A nanobody against a GIY-YIG nuclease family protein: how single side chains shape a predicted interface

The target is a GIY-YIG nuclease family protein from Bacteroidota, and the sequence used here may be one domain of it. The site poses a mixed chemical problem. Much of its surface is greasy: Leu4, Tyr6, Ile49, Ile50 and Tyr51 come from strands, while Ile26, Leu30, Ile80, Phe81 and Leu83 come from helices. Polar groups are scattered among them, notably Asn27, Ser52, Thr54 and Asn84. A binder therefore has to cover nonpolar surface while giving the polar groups, including the strand's own backbone, something to bond with. All of what follows is computed: the structures and the rankings are predictions, and no binding has been measured.

Target sequence: MPELFYIYVLESLSSNKRYVGMTIDINRRLKEHNAGKSKFTNAFKPWKIIYSETANSRKSARGREKYLKSAAGRRFLKNIFSLND

The binder is a nanobody, which meets the target through three variable loops, CDR1, CDR2 and CDR3. Residues are numbered sequentially along each chain as shown.

Starting nanobody sequence: QVQLQESGGGLVQAGGSLRLSCAASGGTSSIPTMGWFRQAPGKEREFVAASRVTTGSTYYADSVRGRFTISRDNAKNTVYLEMNSLKPEDTAVYYCAAFTHYTAGVVPPELADFWGQGTQVTVSS

Modelled complex:
């Protein structure tokens, strides 16, 4: 199978903070965030995944990660959460 | 607490069709993503298909694309897997899974929040 890159959005269970990242192993990465392995995500742990998508290349995943961190990406996510209810 | 119940498994000859159903109960709101996984003896559980709460947002493993169709009845909180052109390689226990997050792609089984008990699908030659 081709290598899949996950682009993911976390939401803090202790606040309303969000974090966007990318990884090839989303389960391990979520465990790392919740174990305090990252300075920013440690401050607002625990985290829950609220959105994920996949890409077939690191370059494409990077583009999607940048997009989801942008204002346009935030509008995209808002629409998904609103319209998918 | 959400409970998932699969049905529709069984024995079918190669080239045949089956339709699986998975009804979710015990929750109060729509489940963002529901999907199907399968596990053959001696293999890891693998992604088959997923559907977001809205129609038209579906995702498939390459091995089943064009043969399987996932659909969803949001009023019943039920997801379906229509399996056509079945092959012996499709033999597995099929599990329904529910995710409390939205997806635009394949989801790993480790992120499932709820699992069904599984239904056996056996495709004979």
């Amino acid at each position: 199978m081709p290598e899949l890159f996950y682009i993911y959005v976390l939401e803090s269970l202790s606040s309303n903070k969000r974090y966007v990242g990318m990884t090839i192993d989303i389960n391990r990465r979520l465990k790392e965030h919740n174990a305090g392995k990252s300075k920013f995500t440690n401050a607002f742990k625990p985290w829950k995944i609220i959105y994920s998508e996949t890409a077939n290349s690191r370059k494409s995943a990077r583009g999607r990660e940048k997009y989801l961190k942008s204002a346009a990406g935030r509008r995209f996510l808002k629409n998904i959460f609103s319209l998918n209810d | 607490q959400v409970q998932l119940q699969e049905s529709g498994g069984g024995l079918v000859q190669a080239g045949g069709s089956l339709r699986l159903s998975c009804a979710a109960s015990g929750g109060t709101s729509s489940i963002p993503t529901m999907g199907w996984f399968r596990q053959a003896p001696g293999k890891e559980r693998e992604f088959v298909a997923a559907s977001r709460v809205t129609t038209g947002s579906t995702y498939y493993a390459d091995s089943v694309r064009g043969r399987f169709t996932i659909s969803r009845d949001n009023a019943k909180n039920t997801v379906y897997l229509e399996m056509n052109s079945l092959k012996p390689e499709d033999t597995a226990v099929y599990y329904c899974a529910a995710f409390t997050h939205y997806t635009a792609g394949v989801v790993p089984p480790e992120l499932a929040d709820f699992w069904g008990q599984g239904t056996q699908v056996t495709v004979s030659s």

In the starting model, CDR3 does most of the work. The binder's Tyr102 and Ala104 pair backbone to backbone with the target strand at Ile50 and Ser52, while His101, Val106, Pro108 and Leu111 cover greasy surface. Thr54 in CDR2 sits against the target's Leu83. Each candidate below is compared with the parent sequence, meaning the best design up to that point.

1. The first candidate combines R52K and T54Y in CDR2 with A104Y in CDR3. Together they are predicted to be a large loss for binding, and the parent sequence stays as it is. In the parent, the binder's Arg52 only grazes the target's Ile80, Thr54 packs against Leu83, and Ala104 lies against Tyr51 while its backbone bonds to that of Ser52. With the three substitutions, the model no longer places the nanobody on the site with any confidence, so no new contacts can be read. A plausible reason is bulk, since tyrosine is far larger than the alanine it replaces beside Tyr51, but the three changes are not separated.

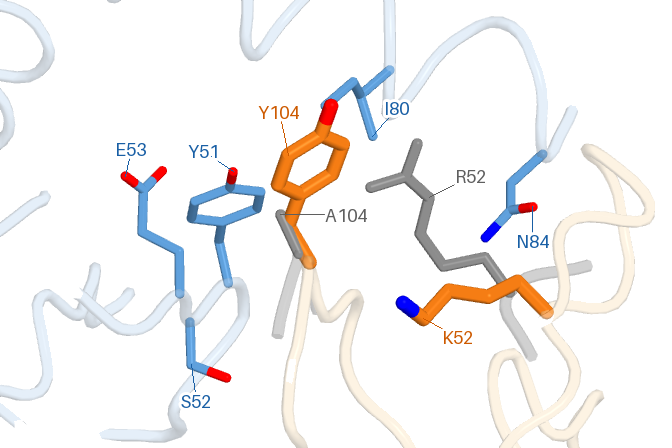
Close-up of A104Y and R52K near target residues Tyr51, Ser52, Glu53, Ile80 and Asn84, with the old side chains in gray, the new ones in orange and the target's residues in blue. Dashes in these pictures mark polar contacts in a single prediction; the description keeps to bonds found in a majority of the models.

2. The next candidate changes three neighbors in CDR3: H101F, Y102I and T103S. Relative to the parent sequence, it is predicted to bind better, and it becomes the new parent. His101 had packed on the target's Ile49, Ile50 and Tyr51 and hydrogen-bonded to Ser52; Phe101 keeps the two isoleucines but gives up the rest. Ile102 keeps the backbone bonds to Ile50 and Ser52 that Tyr102 made, still covers Ile80 and Phe81, and adds contacts with Tyr51 and Asn84. Ser103 merely brushes Ser52, where Thr103 had a hydrogen bond. The likely benefit is more nonpolar side chain against nonpolar surface, outweighing the lost polar contacts, though the share of each substitution is unknown.

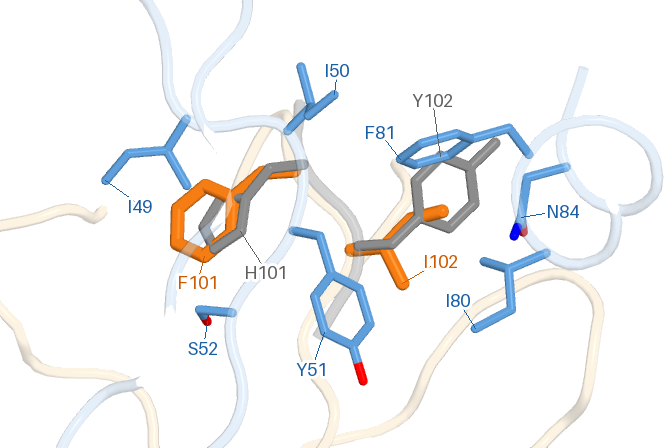
Close-up of Y102I and H101F with target residues Ile49, Ile50, Tyr51, Ser52, Ile80, Phe81 and Asn84.

3. This candidate pairs S30G in CDR1 with T54L in CDR2. The predicted effect is neutral for binding, and the parent sequence is retained. The binder's Ser30 has only a glancing contact with the target's Asn84, and Gly30 has no lasting contact at all. At position 54, threonine and leucine both rest against Leu83 and Asn84. The unchanged contacts at 54 fit the flat result: leucine is greasier, but here it reaches no additional target residue. A small gain from one substitution canceling a small loss from the other cannot be excluded.

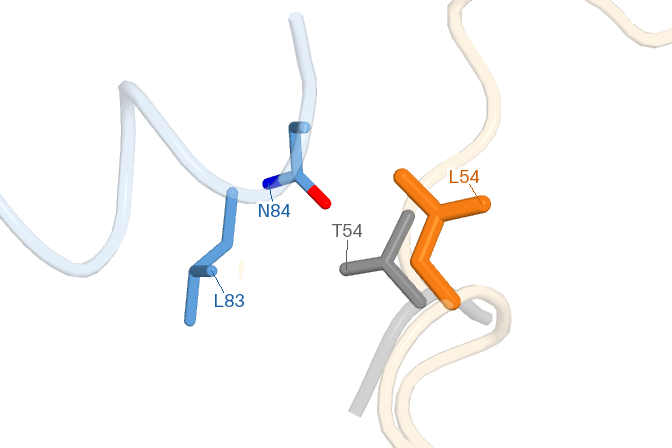
Close-up of T54L beside target residues Leu83 and Asn84.

4. A single substitution in CDR1, P32R, comes next. The variant's affinity for the target is predicted to increase, and Arg32 is carried forward. Pro32 has no steady contact with the target in the parent, whereas Arg32 packs against Asn84. Because nothing else changes, the predicted gain belongs to this substitution. The probable reason is that arginine is long enough to reach the target from a position that had been idle, and its polar end is at ease beside a polar asparagine.

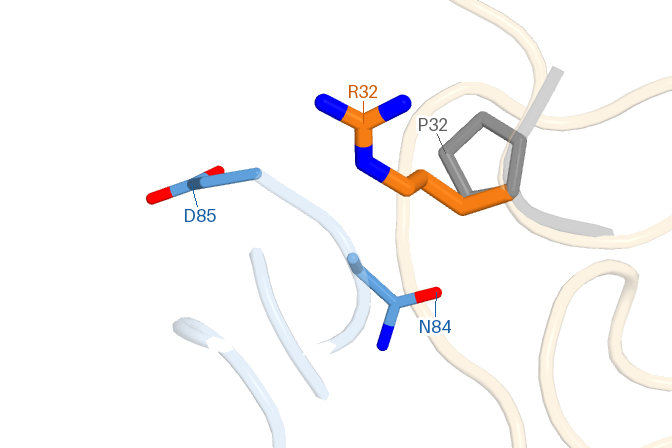
Close-up of P32R near target residues Asn84 and Asp85.

5. Two adjacent CDR3 positions change here, I102F and S103Q. The variant is predicted to behave as a badly compromised binder, and it is set aside. The contacts explain little of this. Phe102 keeps the backbone bonds to the target's Ile50 and Ser52 and touches the same four residues as Ile102: Tyr51, Ile80, Phe81 and Asn84. Gln103, like Ser103, barely meets Ser52. Nearby, the binder's Ala104 gains a backbone bond with Thr54 but loses its packing on Tyr51. Both new side chains are larger than the old ones, so crowding is a possible cause, but the model does not show it directly.

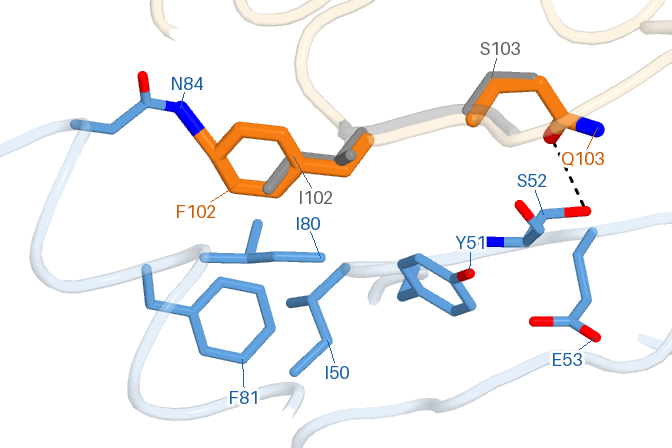
Close-up of I102F and S103Q with target residues Ile50, Tyr51, Ser52, Glu53, Ile80, Phe81 and Asn84.

6. The next candidate places charges at two greasy CDR3 positions, F101R and L111D. The pair is predicted to be a severe loss for binding, and the parent sequence remains. Phe101 covers the target's Ile49 and Ile50, and Leu111 covers Ile26. With Arg101 and Asp111, the predicted binding arrangement is no longer reliable, so neither new side chain can be assigned a partner. The chemistry offers a simple inference: a charged group is costly to bury against isoleucine, which cannot repay it with a hydrogen bond or an opposite charge. Which of the two does more harm is not resolved.

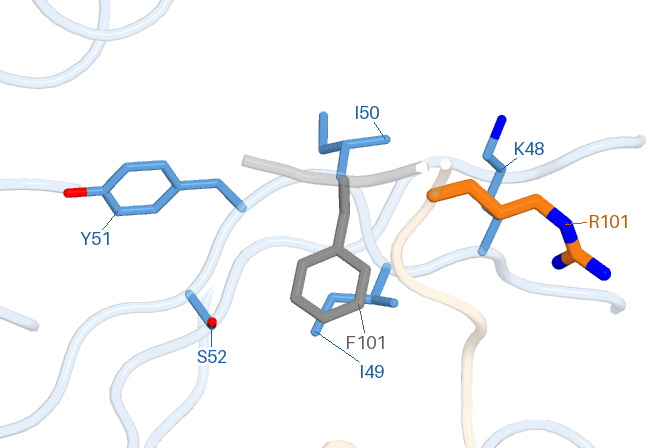
Close-up of F101R, with the variant laid onto the earlier design's pose, near target residues Lys48, Ile49, Ile50, Tyr51 and Ser52.

7. R32K in CDR1 is now combined with G105P in CDR3. Relative to the parent sequence, this candidate is predicted to bind much worse, so Arg32 and Gly105 both stay. The parent's Arg32 packs on the target's Asn84, and Gly105 just touches Thr54. Neither contact can be followed in the variant, because the model loses confidence in how the two proteins meet. Lysine keeps the positive charge of arginine, whereas proline is a rigid replacement for the most flexible residue, which makes G105P the more natural suspect. That remains an inference, since the substitutions arrive together.

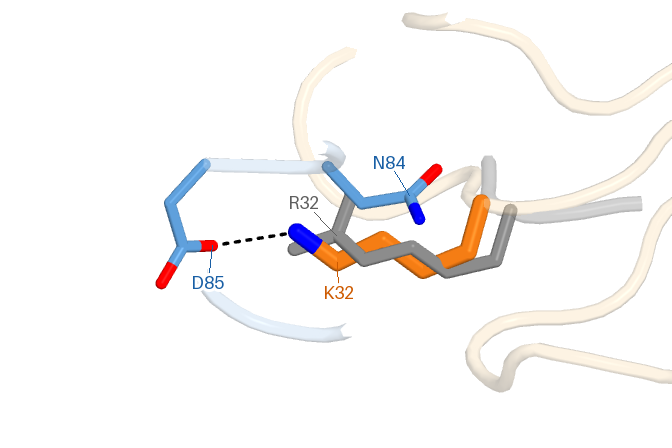
Close-up of R32K near target residues Asn84 and Asp85.

8. Three CDR3 substitutions follow: F101N, I102P and L111I. Their combined effect is predicted to be strongly unfavorable for binding, and none is kept. In the parent, Phe101 lies on the target's Ile49 and Ile50, Leu111 lies on Ile26, and Ile102 both pairs with the strand backbone and packs on Tyr51, Ile80, Phe81 and Asn84. The variant has no dependable placement from which to read replacements. Asn101 puts a polar side chain where the surroundings are greasy, which probably hurts. Proline is also a poor residue for strand pairing, while L111I is the mildest change of the three, but the set cannot be divided.

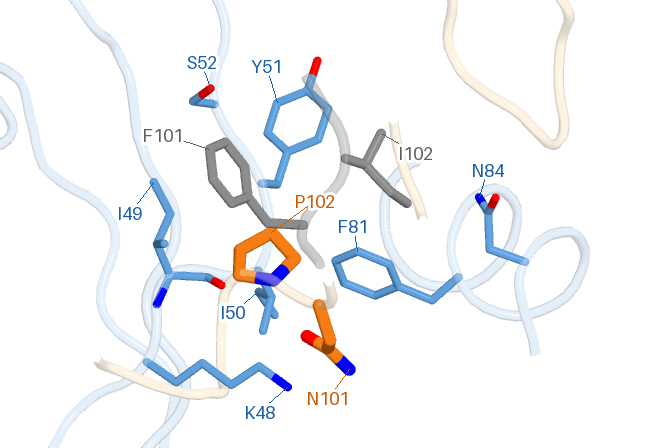
Close-up of I102P and F101N, with the variant laid onto the earlier design's pose, near target residues Lys48, Ile49, Ile50, Tyr51, Ser52, Phe81 and Asn84.

9. This candidate brings together R32K, F101I and L111F. The variant's affinity for the target is predicted to fall sharply, and the parent sequence is unchanged. The contacts at stake are those of Arg32 with the target's Asn84, Phe101 with Ile49 and Ile50, and Leu111 with Ile26. All become uncertain in the variant. Both CDR3 substitutions keep a nonpolar side chain, so a simple loss of greasiness does not account for the result. Size and shape may matter instead, as isoleucine is smaller than phenylalanine and lacks its ring, while phenylalanine is larger than leucine. The model cannot say which change is decisive.

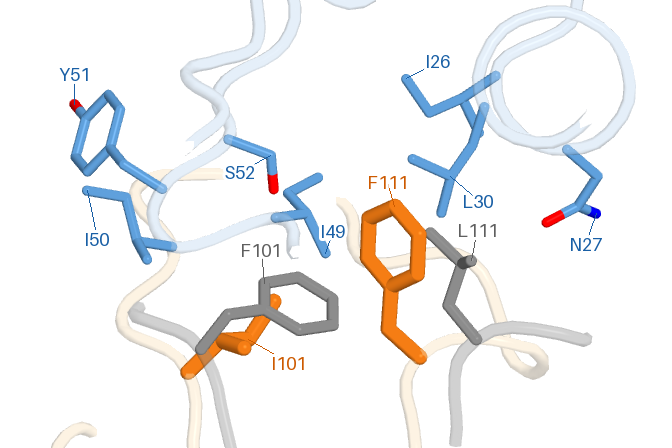
Close-up of F101I and L111F with target residues Ile26, Asn27, Leu30, Ile49, Ile50, Tyr51 and Ser52.

10. Two gentler CDR3 substitutions, I102L and E110H, are tried together. The variant is predicted to behave as a compromised binder, by a clear margin, and it is not adopted. Leu102 keeps the backbone bonds to the target's Ile50 and Ser52 and the packing on Ile80, Phe81 and Asn84, but no longer packs on Tyr51. His110 stays against Asn27, just as Glu110 does. Elsewhere, the side chain of the binder's Thr54 gains a hydrogen bond to the backbone of Leu83, while Val106 loses its backbone bond to the target's Thr54. The lost contact with Tyr51 may contribute, which would mean that the shape of the greasy side chain at 102 matters as well as its polarity.

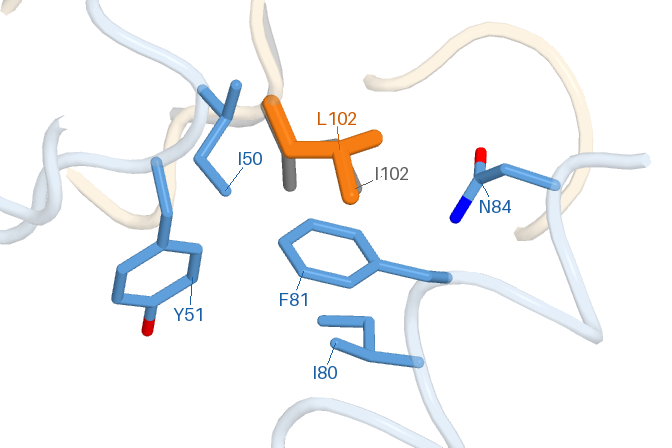
Close-up of I102L with target residues Ile50, Tyr51, Ile80, Phe81 and Asn84.

11. S103Y and E110Y introduce two tyrosines into CDR3. Together they are predicted to be a heavy loss for binding, and the parent sequence stands. Ser103 lies lightly against the target's Ser52, and Glu110 packs on Asn27. Once both are tyrosine, the model offers no trustworthy arrangement of the complex. Tyrosine is much bulkier than serine and also larger than glutamate, so a lack of room at one or both positions is a reasonable guess, though no clash can be pointed to.

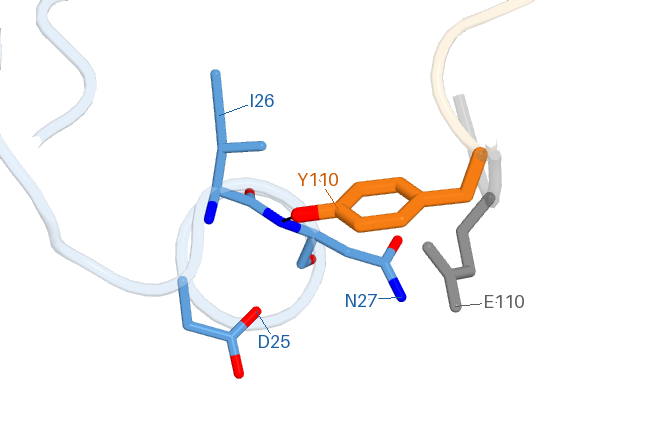
Close-up of E110Y near target residues Asp25, Ile26 and Asn27.

12. Here F101W is paired with G105L, again in CDR3. Relative to the parent sequence, the candidate is predicted to bind far worse, and Phe101 and Gly105 are retained. Phe101 packs on the target's Ile49 and Ile50; Gly105 has only slight contact with Thr54. In the variant, the position of the nanobody on the target is too uncertain to interpret. Tryptophan is aromatic and largely nonpolar, like phenylalanine, but bigger, and leucine adds a side chain where glycine has none. Added bulk is therefore the likeliest common thread, without showing which position suffers from it.

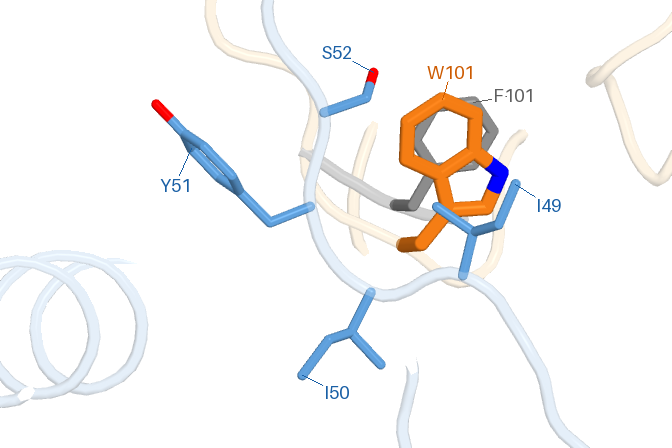
Close-up of F101W with target residues Ile49, Ile50, Tyr51 and Ser52.

13. T54A in CDR2 is combined with F99L in CDR3. The predicted effect is favorable for binding, and both substitutions enter the parent sequence. Thr54 hydrogen-bonds to the target's Asn84 and packs on it. Ala54 cannot make that side-chain bond, but it packs on Leu83 as well as Asn84. Position 99 has no steady contact with the target as either phenylalanine or leucine, so any help from Leu99 would have to be indirect. A small, nonpolar side chain probably suits the neighborhood of Leu83, although the pairing leaves the credit shared.

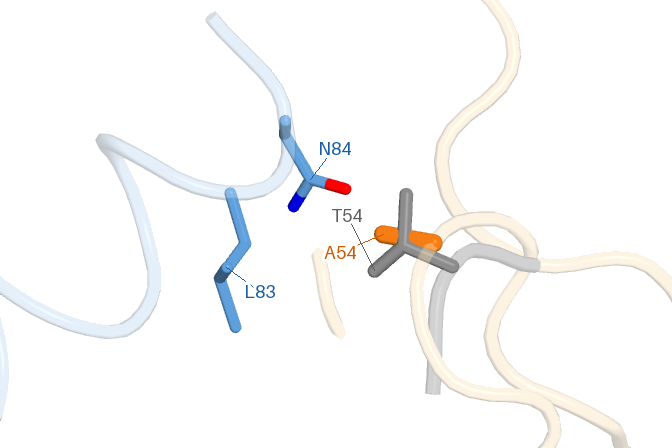
Close-up of T54A beside target residues Leu83 and Asn84.

14. The next candidate alters three CDR3 positions: I102G, S103Y and V106T. The variant's affinity for the target is predicted to drop steeply, and the parent sequence is kept. Ile102 contributes backbone bonds to the target's Ile50 and Ser52 and packs on Tyr51, Ile80, Phe81 and Asn84. Val106 packs on Leu4 and makes a backbone bond to Thr54, while Ser103 only skims Ser52. None of this survives as a confident prediction. The clearest likely cost is at 102, where glycine has no side chain to cover the greasy patch, but Tyr103 and Thr106 may also contribute.

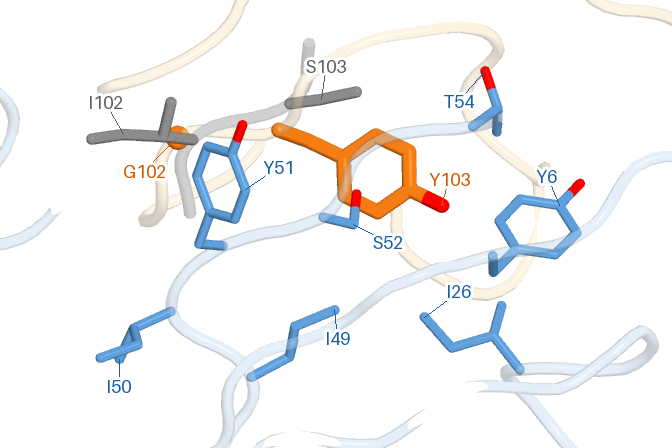
Close-up of I102G and S103Y, with the variant laid onto the earlier design's pose, near target residues Tyr6, Ile26, Ile49, Ile50, Tyr51, Ser52 and Thr54.

15. G105E is tested alone. The variant is predicted to behave as a severely compromised binder, and glycine stays at 105. In the parent, Gly105 makes only a faint contact with the target's Thr54, yet replacing it leaves the model unable to settle on a binding arrangement. As the only change, G105E carries the whole predicted loss. Glutamate adds both length and negative charge in a place that held no side chain, and a shortage of space is a likely explanation. A residue with few contacts of its own can still matter to the loop around it.

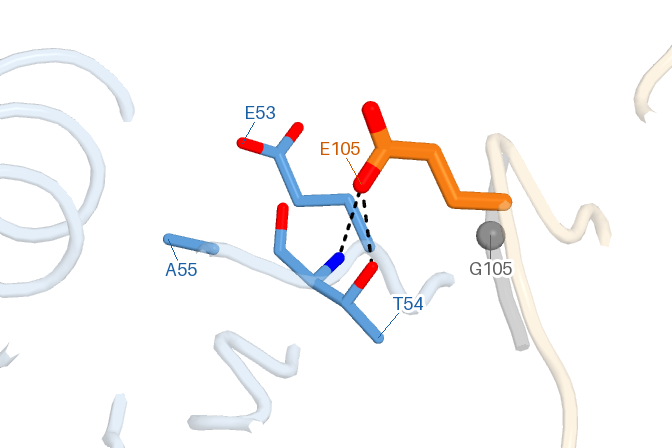
Close-up of G105E near target residues Glu53, Thr54 and Ala55.

16. R52H in CDR2 joins E110N in CDR3. The pair is predicted to be a clear, though not drastic, loss for binding, and it is not carried forward. The side chain of Arg52 hydrogen-bonds to the backbone of the target's Ile80 and packs on that residue, whereas His52 has no steady contact. Asn110 continues to pack on Asn27 and adds a hydrogen bond to it. On contacts alone, position 52 loses and position 110 gains, but the pairing does not establish that the missing Arg52 contacts cause the decline.

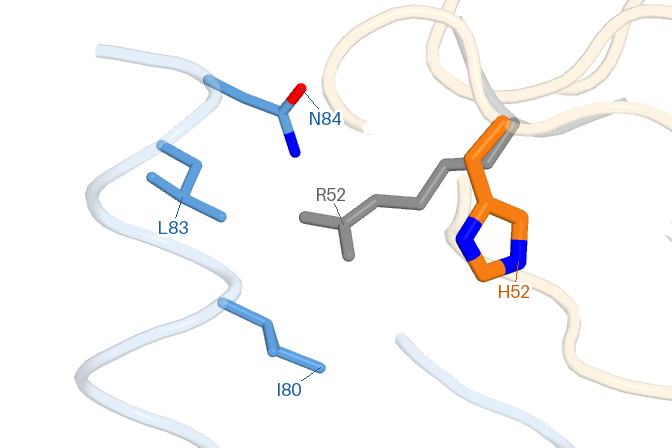
Close-up of R52H with target residues Ile80, Leu83 and Asn84.

17. R52V in CDR2 is combined with V107P in CDR3. Relative to the parent sequence, this candidate is predicted to bind better, and both substitutions are adopted. Val52 makes no steady contact, so the Arg52 bond and packing at the target's Ile80 are lost again. Pro107 adds only a light touch on Tyr6. The visible gains lie elsewhere in CDR3: Phe101 now also packs on Tyr51, Ser103 hydrogen-bonds to Ser52, and the backbone of Ala104 pairs with that of Thr54. These added contacts along the target strand probably outweigh what Arg52 gave up, but how the two substitutions bring them about is not clear.

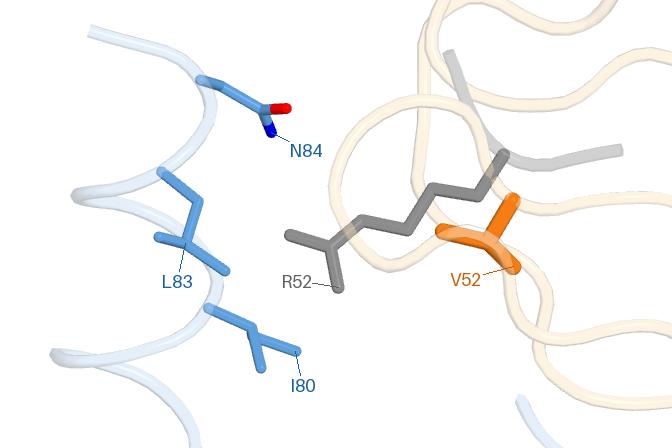
Close-up of R52V with target residues Ile80, Leu83 and Asn84.

This last candidate is the best design overall, and it is predicted to bind far better than the starting nanobody. It carries P32R, R52V, T54A, F99L, H101F, Y102I, T103S and V107P.

Final nanobody sequence: QVQLQESGGGLVQAGGSLRLSCAASGGTSSIRTMGWFRQAPGKEREFVAASVVATGSTYYADSVRGRFTISRDNAKNTVYLEMNSLKPEDTAVYYCAALTFISAGVPPPELADFWGQGTQVTVSS

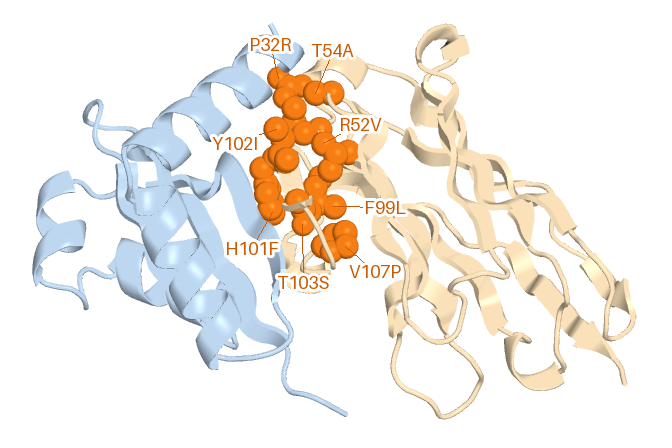
The whole final complex, with the target in pale blue, the binder in pale orange, and the side chains that differ from the start shown as orange spheres.

What this target wants from a binder, as far as the predictions go, is a CDR3 that lies along its strand and presents nonpolar side chains to the greasy surface on either side. In the final model, the backbones of Ile102, Ala104 and Val106 bond to the target strands, and Ser103 adds a hydrogen bond to Ser52. At 101, the predictions favor phenylalanine: arginine, asparagine, isoleucine and tryptophan all appear in candidates that fare much worse, though always alongside other changes. At 102, they favor isoleucine for Tyr51, Ile80 and Phe81; leucine, phenylalanine, glycine and proline each belong to losing combinations.

Position 105 is best left as glycine. Glutamate fails there on its own, and proline and leucine appear in failed combinations, so side chains of any kind look risky. Small residues also look sensible at 103 and 104, where larger ones occur only in losing sets. Leucine at 111 and valine at 106 cover nonpolar target residues, and their tested replacements give no reason to change them. Glutamate at 110 sits well enough against Asn27; histidine and asparagine keep that contact, but their candidates still decline.

Outside CDR3, arginine at 32 is the best-supported choice, because its gain is seen in isolation and it reaches Asn84. Lysine is not shown to be an adequate substitute. At 54, a small nonpolar alanine is favored beside Leu83, with leucine apparently tolerated. At 52, valine belongs to a better candidate and histidine to a worse one, although both lose the contact with Ile80, so that contact alone is a poor guide. The general advice is to keep charge away from the isoleucines, avoid adding bulk in the middle of CDR3, and test combined substitutions singly before trusting any one of them.